The starting design is a nanobody modelled against a helical face of its target, an RNA polymerase sigma-70 region 2 domain-containing protein from Planococcaceae. None of these binders has been made or tested, and both their structures and their binding effects are predictions.

Target sequence: MTTDERLIIRLSNQEQQSLVDLYDRYSQLLWKISYRAVADDAICEQILRQVFQDVWARPHDFNIGKKLSILLVECCQSKIRLLTMQKSS

Starting design: QVQLQESGGGLVQPGGSLRLSCAASGFNFFIYIMNWVRQAPGEGREWVSSIIEAIDITYYADSVKGRFTIARDNVKNTLYLLMDSLKSDDTAVYYCARGTARYTRGFSYFDSWGQGTQVTVSS

Structure prediction before any mutation:
């Protein structure tokens, strides 16, 4: 069982330590992805808060047969799109 | 330029309280794990506490749980360690440190350190 597979099981059991371990593994990557897209500290902070909030609130959404790293990046990209969406006039 | 400067150390009696401060500049606290680490004379470094702003979590070594509180002041960009019920075993130089990973992955992941502040607990 990989580290990420154990991590998602622990998150599903609501172990607070697992959220800390997830942050330790992925926060720098997700920040780089967000900042490359937005380059705004406040928006990037909101993106990261929302990603980790989603994992903590709905861990089952991150245990669906894809790698956890891919699901986190997809979640991050979804938040980027939502928080930076511009309306066409 | 990343800079960390601790203050607030001193001599205190057992059972006393002390508040340490770490003034930070040149970086955003949000993405980093901010830490307190202590080193007693003749001993290695001991991780004391961490705060992870993005997920609103504070974390403590077993030896200080219930007695120490880590906090931050967003306006002043300052990290605090509130120490209550101090014991002689708490005597050490206390450092604040900026981390890109948890202490369990090693102190080499702490890329910026303050100069330290001495705390002495003596009757």

Numbering is sequential along each chain. In the binder's CDR1 loop, Phe30 lies against target Trp31, Glu45, Leu48 and Arg49. In CDR2, Ile52, Ile55 and Ile57 together cover a hydrophobic patch formed by target Leu19, Val20, Tyr23 and Phe52, while binder Glu53 pairs with target Arg49. In CDR3, Arg102 and Arg105 form salt bridges with target Asp21 and Asp24, respectively. Each round edits the working design, meaning the best one so far.

Round 1. Binder Glu53 pairs with target Arg49, and binder Ile55 and Ile57 rest on the hydrophobic patch. What does Glu53Pro + Ile55Gly + Ile57Leu do?

Prediction: It scores far below the starting design, with no reliable binding pose. Losing both a charge pair and hydrophobic bulk is a plausible cause, though the edits cannot be separated.

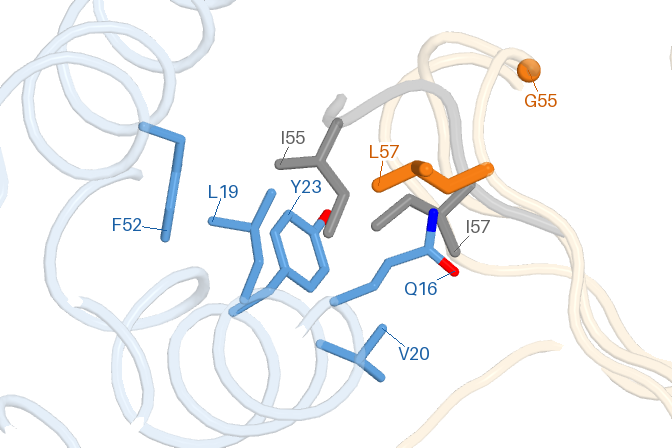
Ile55Gly and Ile57Leu are laid onto the earlier pose, with old side chains gray, new ones orange, and target Gln16, Leu19, Val20, Tyr23 and Phe52 blue. In every panel, a dashed line is a polar contact in that particular model; the text follows the consensus of the predictions, so the two can differ.

Round 2. Binder Glu53 meets target Arg49 through a salt bridge and a backbone hydrogen bond. How does Glu53Leu fare alone?

Prediction: Computed binding goes down, and the pose becomes uncertain. Leucine cannot form the salt bridge, which probably matters when nothing replaces it.

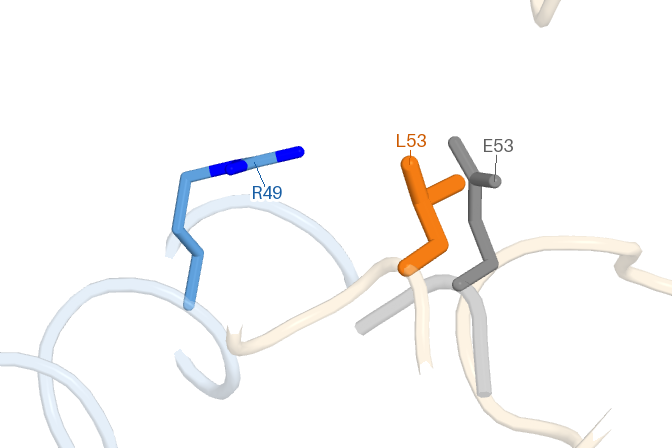
Glu53Leu is shown beside target Arg49.

Round 3. Binder Ile31 touches target Tyr23, Ser27 and Trp31, binder Ile55 sits on the patch, and binder Arg102 contacts target Val20, Asp21 and Asp24. What follows from Ile31His + Ile55Val + Arg102Glu?

Prediction: The calculation strongly disfavors it and cannot place the binder with confidence. Glutamate may be repelled by the two target aspartates, but either isoleucine edit could also contribute.

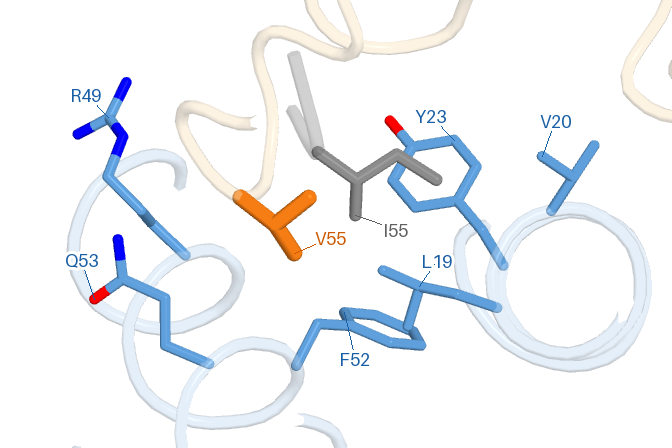
Ile55Val appears with target Leu19, Val20, Tyr23 and Phe52.

Round 4. Binder Asn28 hydrogen-bonds to target Glu45. What is the effect of Asn28Lys?

Prediction: Computed binding goes up, and Lys28 enters the working design. It trades the hydrogen bond for a salt bridge with target Asp41, suggesting that a long, positive side chain suits this acidic spot.

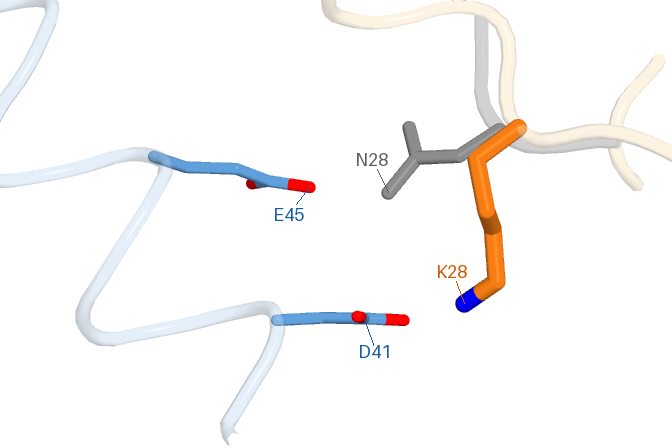
Asn28Lys is drawn with target Asp41 and Glu45.

Round 5. Binder Phe30 lies against target Trp31, Glu45, Leu48 and Arg49. What happens with Phe30Gly?

Prediction: The edit is expected to hurt. Glycine only grazes target Tyr23 and Glu45, and binder Ile55 loses target Val20. New contacts elsewhere, including binder Ile31 with target Leu48, apparently cannot replace the ring.

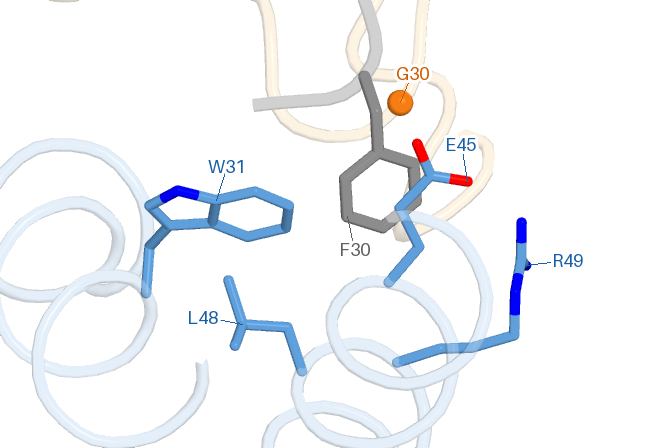
Phe30Gly is shown among target Trp31, Glu45, Leu48 and Arg49.

Round 6. Binder Phe30 and Ile31 both touch target Trp31, while binder Ile55 covers the patch. How does Phe30Tyr + Ile31Trp + Ile55Val compare?

Prediction: It scores far below the working design, and no dependable pose emerges. Larger rings may crowd CDR1 while valine underfills the patch.

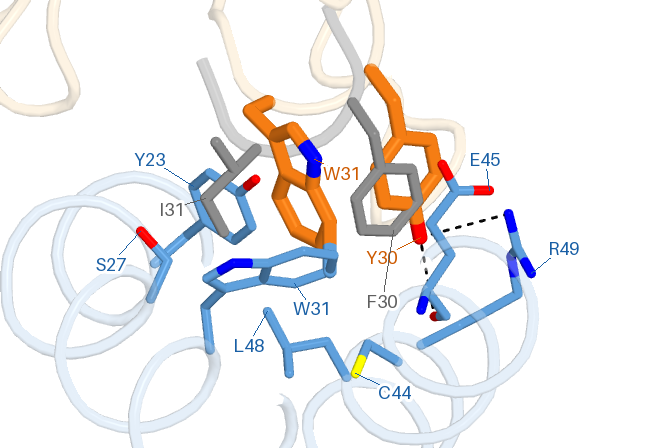
Ile31Trp and Phe30Tyr appear near target Tyr23, Trp31, Glu45 and Leu48.

Round 7. What does Phe30Tyr do alone, adding a hydroxyl to the ring that meets target Trp31, Glu45, Leu48 and Arg49?

Prediction: It is predicted to destabilize the complex. Tyrosine touches target Glu45 and hydrogen-bonds to its backbone but gives up the other contacts, and binder Glu53 loses its salt bridge. Accommodating the hydroxyl probably displaces the ring.

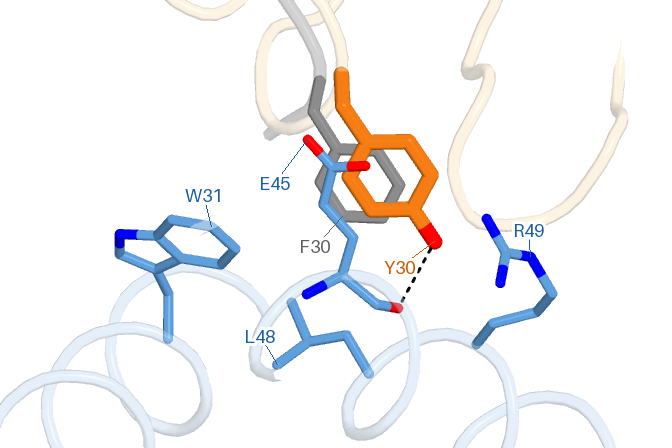
Phe30Tyr is drawn against target Trp31, Glu45, Leu48 and Arg49.

Round 8. Phe30Asn puts a small amide among those same target neighbors. Which way does computed binding move?

Prediction: It goes down sharply, leaving the binder's placement unresolved. Asparagine likely offers too little nonpolar surface for target Trp31 and Leu48.

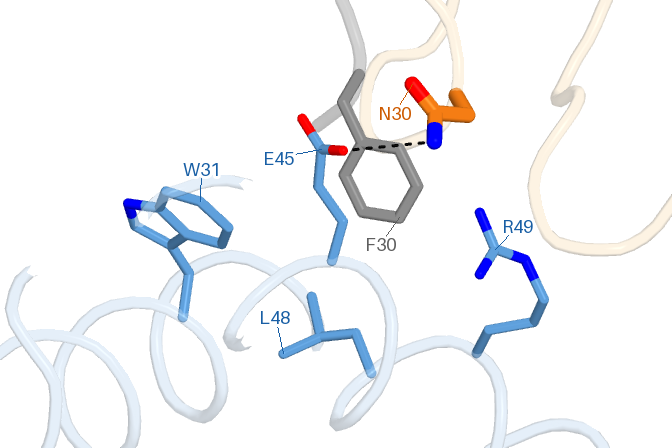
Phe30Asn is shown with target Trp31, Glu45, Leu48 and Arg49.

Round 9. Binder Ile52 and Ile55 share target Val20 and Tyr23, and binder Glu53 pairs with target Arg49. What comes of Ile52Asn + Glu53Met + Ile55Ala?

Prediction: The combination is expected to hurt greatly, and it yields no trustworthy pose. Thinner hydrophobic cover and the missing charge could both be responsible.

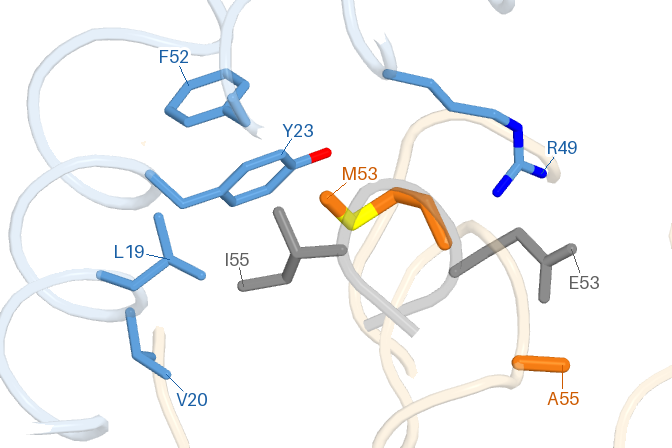
Glu53Met and Ile55Ala are laid onto the earlier pose near target Val20, Tyr23, Arg49 and Phe52.

Round 10. In the working design, binder Ile33 and Ala101 only brush target Asp24, while binder Glu53 pairs with target Arg49. How does Ile33Val + Glu53Arg + Ala101Tyr score?

Prediction: Far below the working design. Valine has no lasting contact, arginine skims target Arg49, and tyrosine skims target Gln17. Binder Phe30 also loses target Arg49, and binder Ile55 loses target Val20. Replacing a charge pair with like charges is one likely contributor.

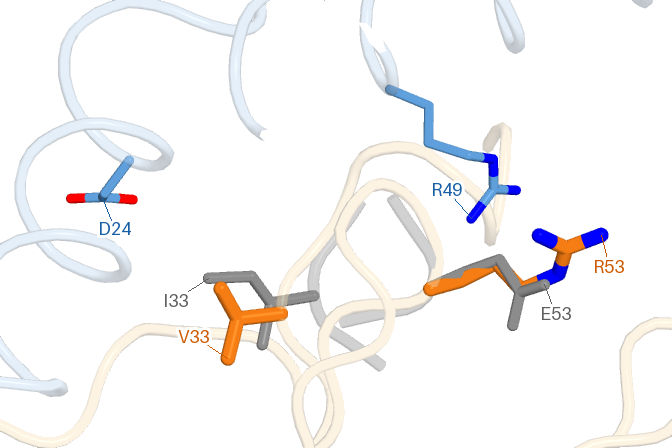
Glu53Arg and Ile33Val appear with target Asp24 and Arg49.

Round 11. Binder Ile31 touches target Tyr23, Ser27 and Trp31, while binder Ile52 and Ile57 span target Gln16, Val20 and Tyr23. What does Ile31Thr + Ile52Leu + Ile57Leu do?

Prediction: Computed binding falls steeply. Threonine keeps target Trp31, but its backbone hydrogen bond moves from target Tyr23 to Ser27. Binder Leu52 retains its contacts, Leu57 keeps only target Gln16, and the unedited binder Ile55 loses target Val20 and Tyr23. Even modest shape changes seem able to unseat a neighbor.

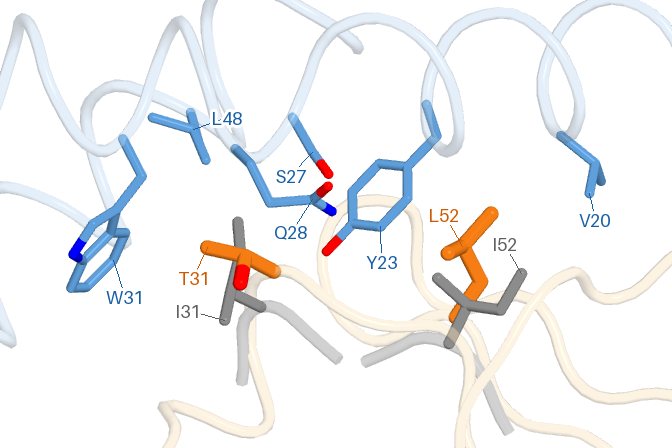
Ile31Thr and Ile52Leu are drawn with target Val20, Tyr23, Ser27 and Trp31.

Round 12. Phe30His changes the ring lying against target Trp31, Glu45, Leu48 and Arg49. What is the result?

Prediction: It is strongly disfavored by the calculation, with no clear pose. Histidine is smaller and more polar, so aromatic character alone appears insufficient.

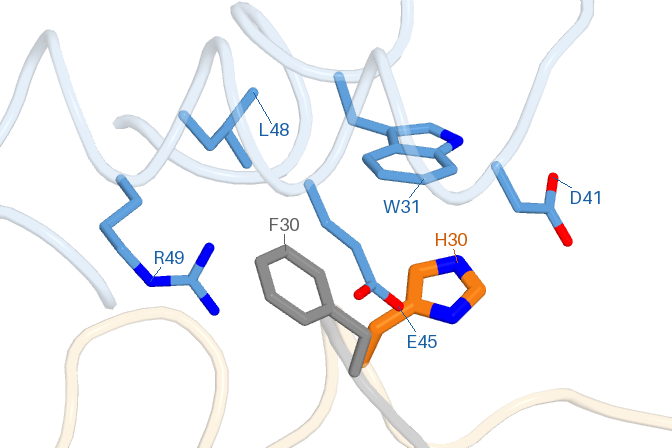
Phe30His is shown near target Trp31, Asp41, Glu45, Leu48 and Arg49.

Round 13. Binder Ile55 contacts target Leu19, Val20, Tyr23 and Phe52. How does Ile55Trp fare?

Prediction: It is predicted to destabilize the complex severely, and the pose is unreliable. Tryptophan is hydrophobic but probably too bulky for this space.

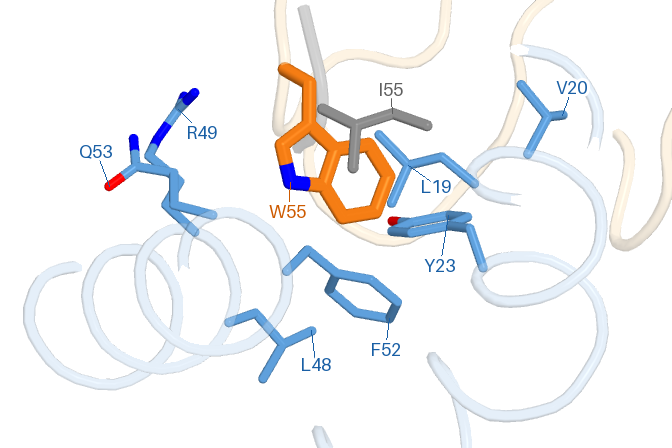
Ile55Trp is laid onto the earlier pose beside target Leu19, Val20, Tyr23 and Phe52.

Round 14. Binder Ile52 rests on target Val20 and Tyr23. What happens with Ile52Lys?

Prediction: Computed binding drops a long way, and no convincing placement is found. Burying a charge against nonpolar groups is likely costly, even with target Asp24 nearby.

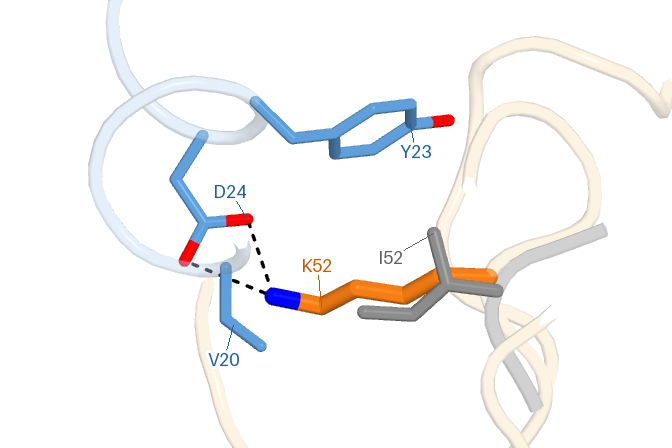
Ile52Lys appears with target Val20, Tyr23 and Asp24.

Round 15. Binder Ile33 makes only glancing contact with target Asp24. What is the effect of Ile33Pro?

Prediction: The edit is expected to help, and Pro33 joins Lys28 in the working design. Proline makes no consistent target contact here, so contacts do not explain the gain. It may restrain the end of CDR1 in a useful shape.

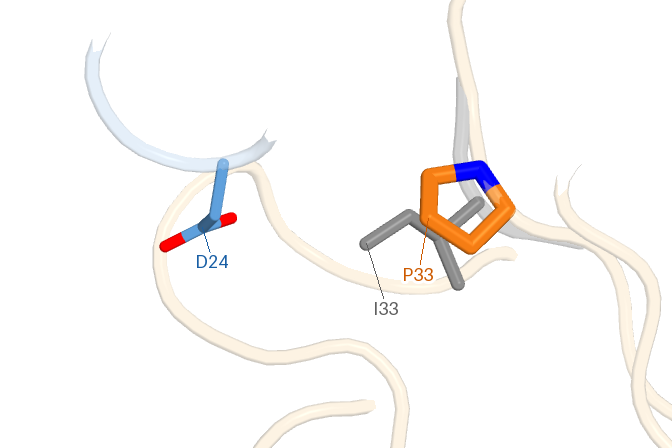
Ile33Pro is shown beside target Asp24.

Round 16. Binder Ala101 lightly touches target Asp24. How does Ala101Arg compare?

Prediction: It scores below the working design. Arginine still only brushes target Asp24, forming no salt bridge. Binder Lys28 and Arg102 gain contacts while binder Ile52 loses target Val20, a mixed picture that leaves the cause unclear.

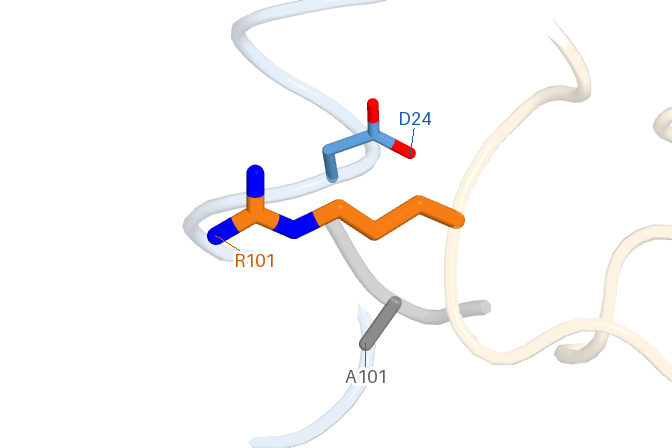
Ala101Arg is drawn with target Asp24.

Round 17. Binder Phe30 now rests against target Glu45, Leu48 and Arg49. What does Phe30Thr do?

Prediction: The calculation heavily disfavors it and settles on no firm pose. A short, polar side chain presumably cannot span the surface that the ring covers.

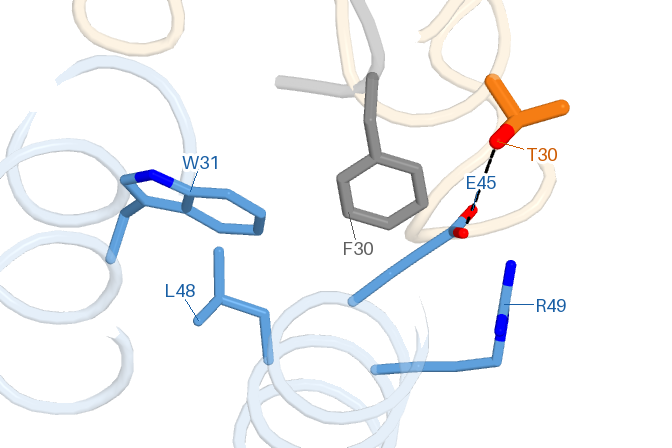
Phe30Thr appears among target Trp31, Glu45, Leu48 and Arg49.

Round 18. Binder Phe30 and Glu53 both contact target Arg49, and binder Ile55 sits on the patch. What follows from Phe30His + Glu53Leu + Ile55Glu?

Prediction: Computed binding goes far down, with the pose in doubt. The first two edits are each disfavored alone in earlier rounds, and a charge on the hydrophobic patch probably adds to the cost.

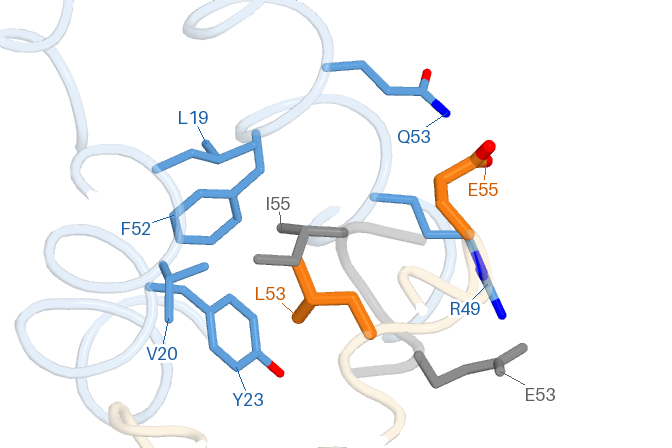
Ile55Glu and Glu53Leu are laid onto the earlier pose near target Leu19, Tyr23, Arg49 and Phe52.

Round 19. Binder Lys28 touches target Trp31 and pairs with target Asp41, binder Phe29 has no regular target contact, and binder Glu53 pairs with target Arg49. How does Lys28Asn + Phe29Ile + Glu53Leu fare?

Prediction: It is predicted to stabilize the complex and becomes the working design. Asparagine touches target Trp31 and hydrogen-bonds to target Asp41 and Glu45, isoleucine has no steady contact, and leucine keeps the backbone hydrogen bond to target Arg49. Binder Ile31 gains a backbone hydrogen bond to target Gln28. Arg72 in the binder's framework forms a salt bridge with target Glu45, though it also nears the like-charged target Arg49. The new bonds may offset the lost charge pairs, but no single edit can be credited.

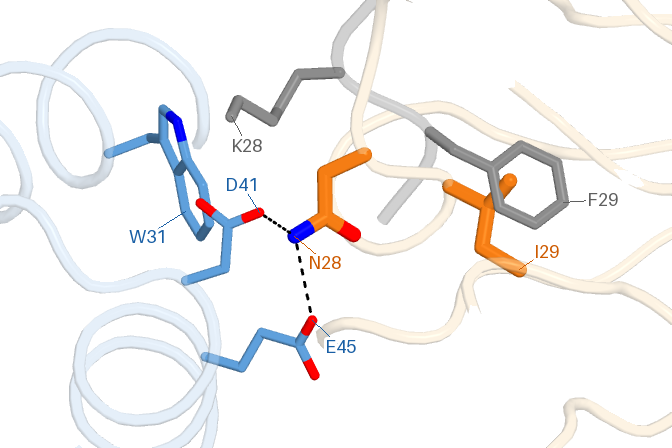
Lys28Asn and Phe29Ile are shown with target Trp31, Asp41 and Glu45.

The best design overall comes from round 19. It scores far above the start and has a confidently predicted interface. With binder position 28 back to asparagine, its net change is Phe29Ile + Ile33Pro + Glu53Leu.

Final design: QVQLQESGGGLVQPGGSLRLSCAASGFNIFIYPMNWVRQAPGEGREWVSSIILAIDITYYADSVKGRFTIARDNVKNTLYLLMDSLKSDDTAVYYCARGTARYTRGFSYFDSWGQGTQVTVSS

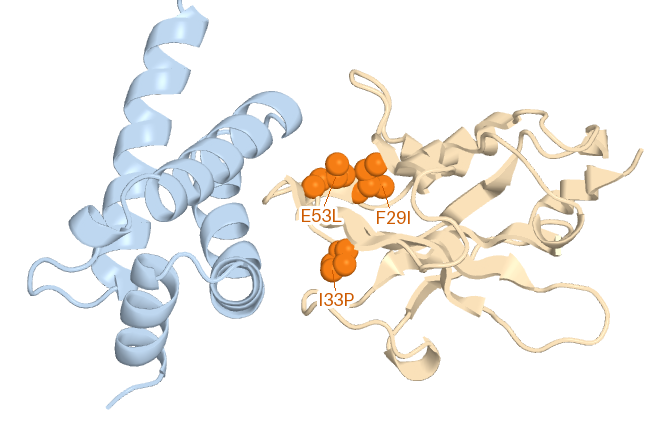
The final complex shows the target in pale blue and the binder in pale orange, with side chains that differ from the start as orange spheres.

Against this target, the predictions favor two hydrophobic anchors. One is phenylalanine at binder position 30, lying against target Trp31, Glu45, Leu48 and Arg49, where glycine, asparagine, threonine, histidine and even tyrosine all score lower. The other is isoleucine at binder positions 52 and 55, covering the patch around target Val20 and Tyr23. The best design also keeps binder Ile31 and Ile57, although these are changed only in combinations.

The polar contacts appear more dependent on their surroundings. Binder position 28 suits a lysine or asparagine that reaches target Asp41. Binder position 53 favors glutamate over leucine as a lone edit, yet carries leucine in the final design, where binder Asp56 pairs with target Arg49. Proline is favored at binder position 33, and it rests on target Tyr23 in the final model.

The predictions argue against charge at binder position 52, a bulky ring at 55 and arginine at 101. Less directly, the combined edits also caution against shrinking binder Ile55 or turning existing salt bridges into pairs of like charges.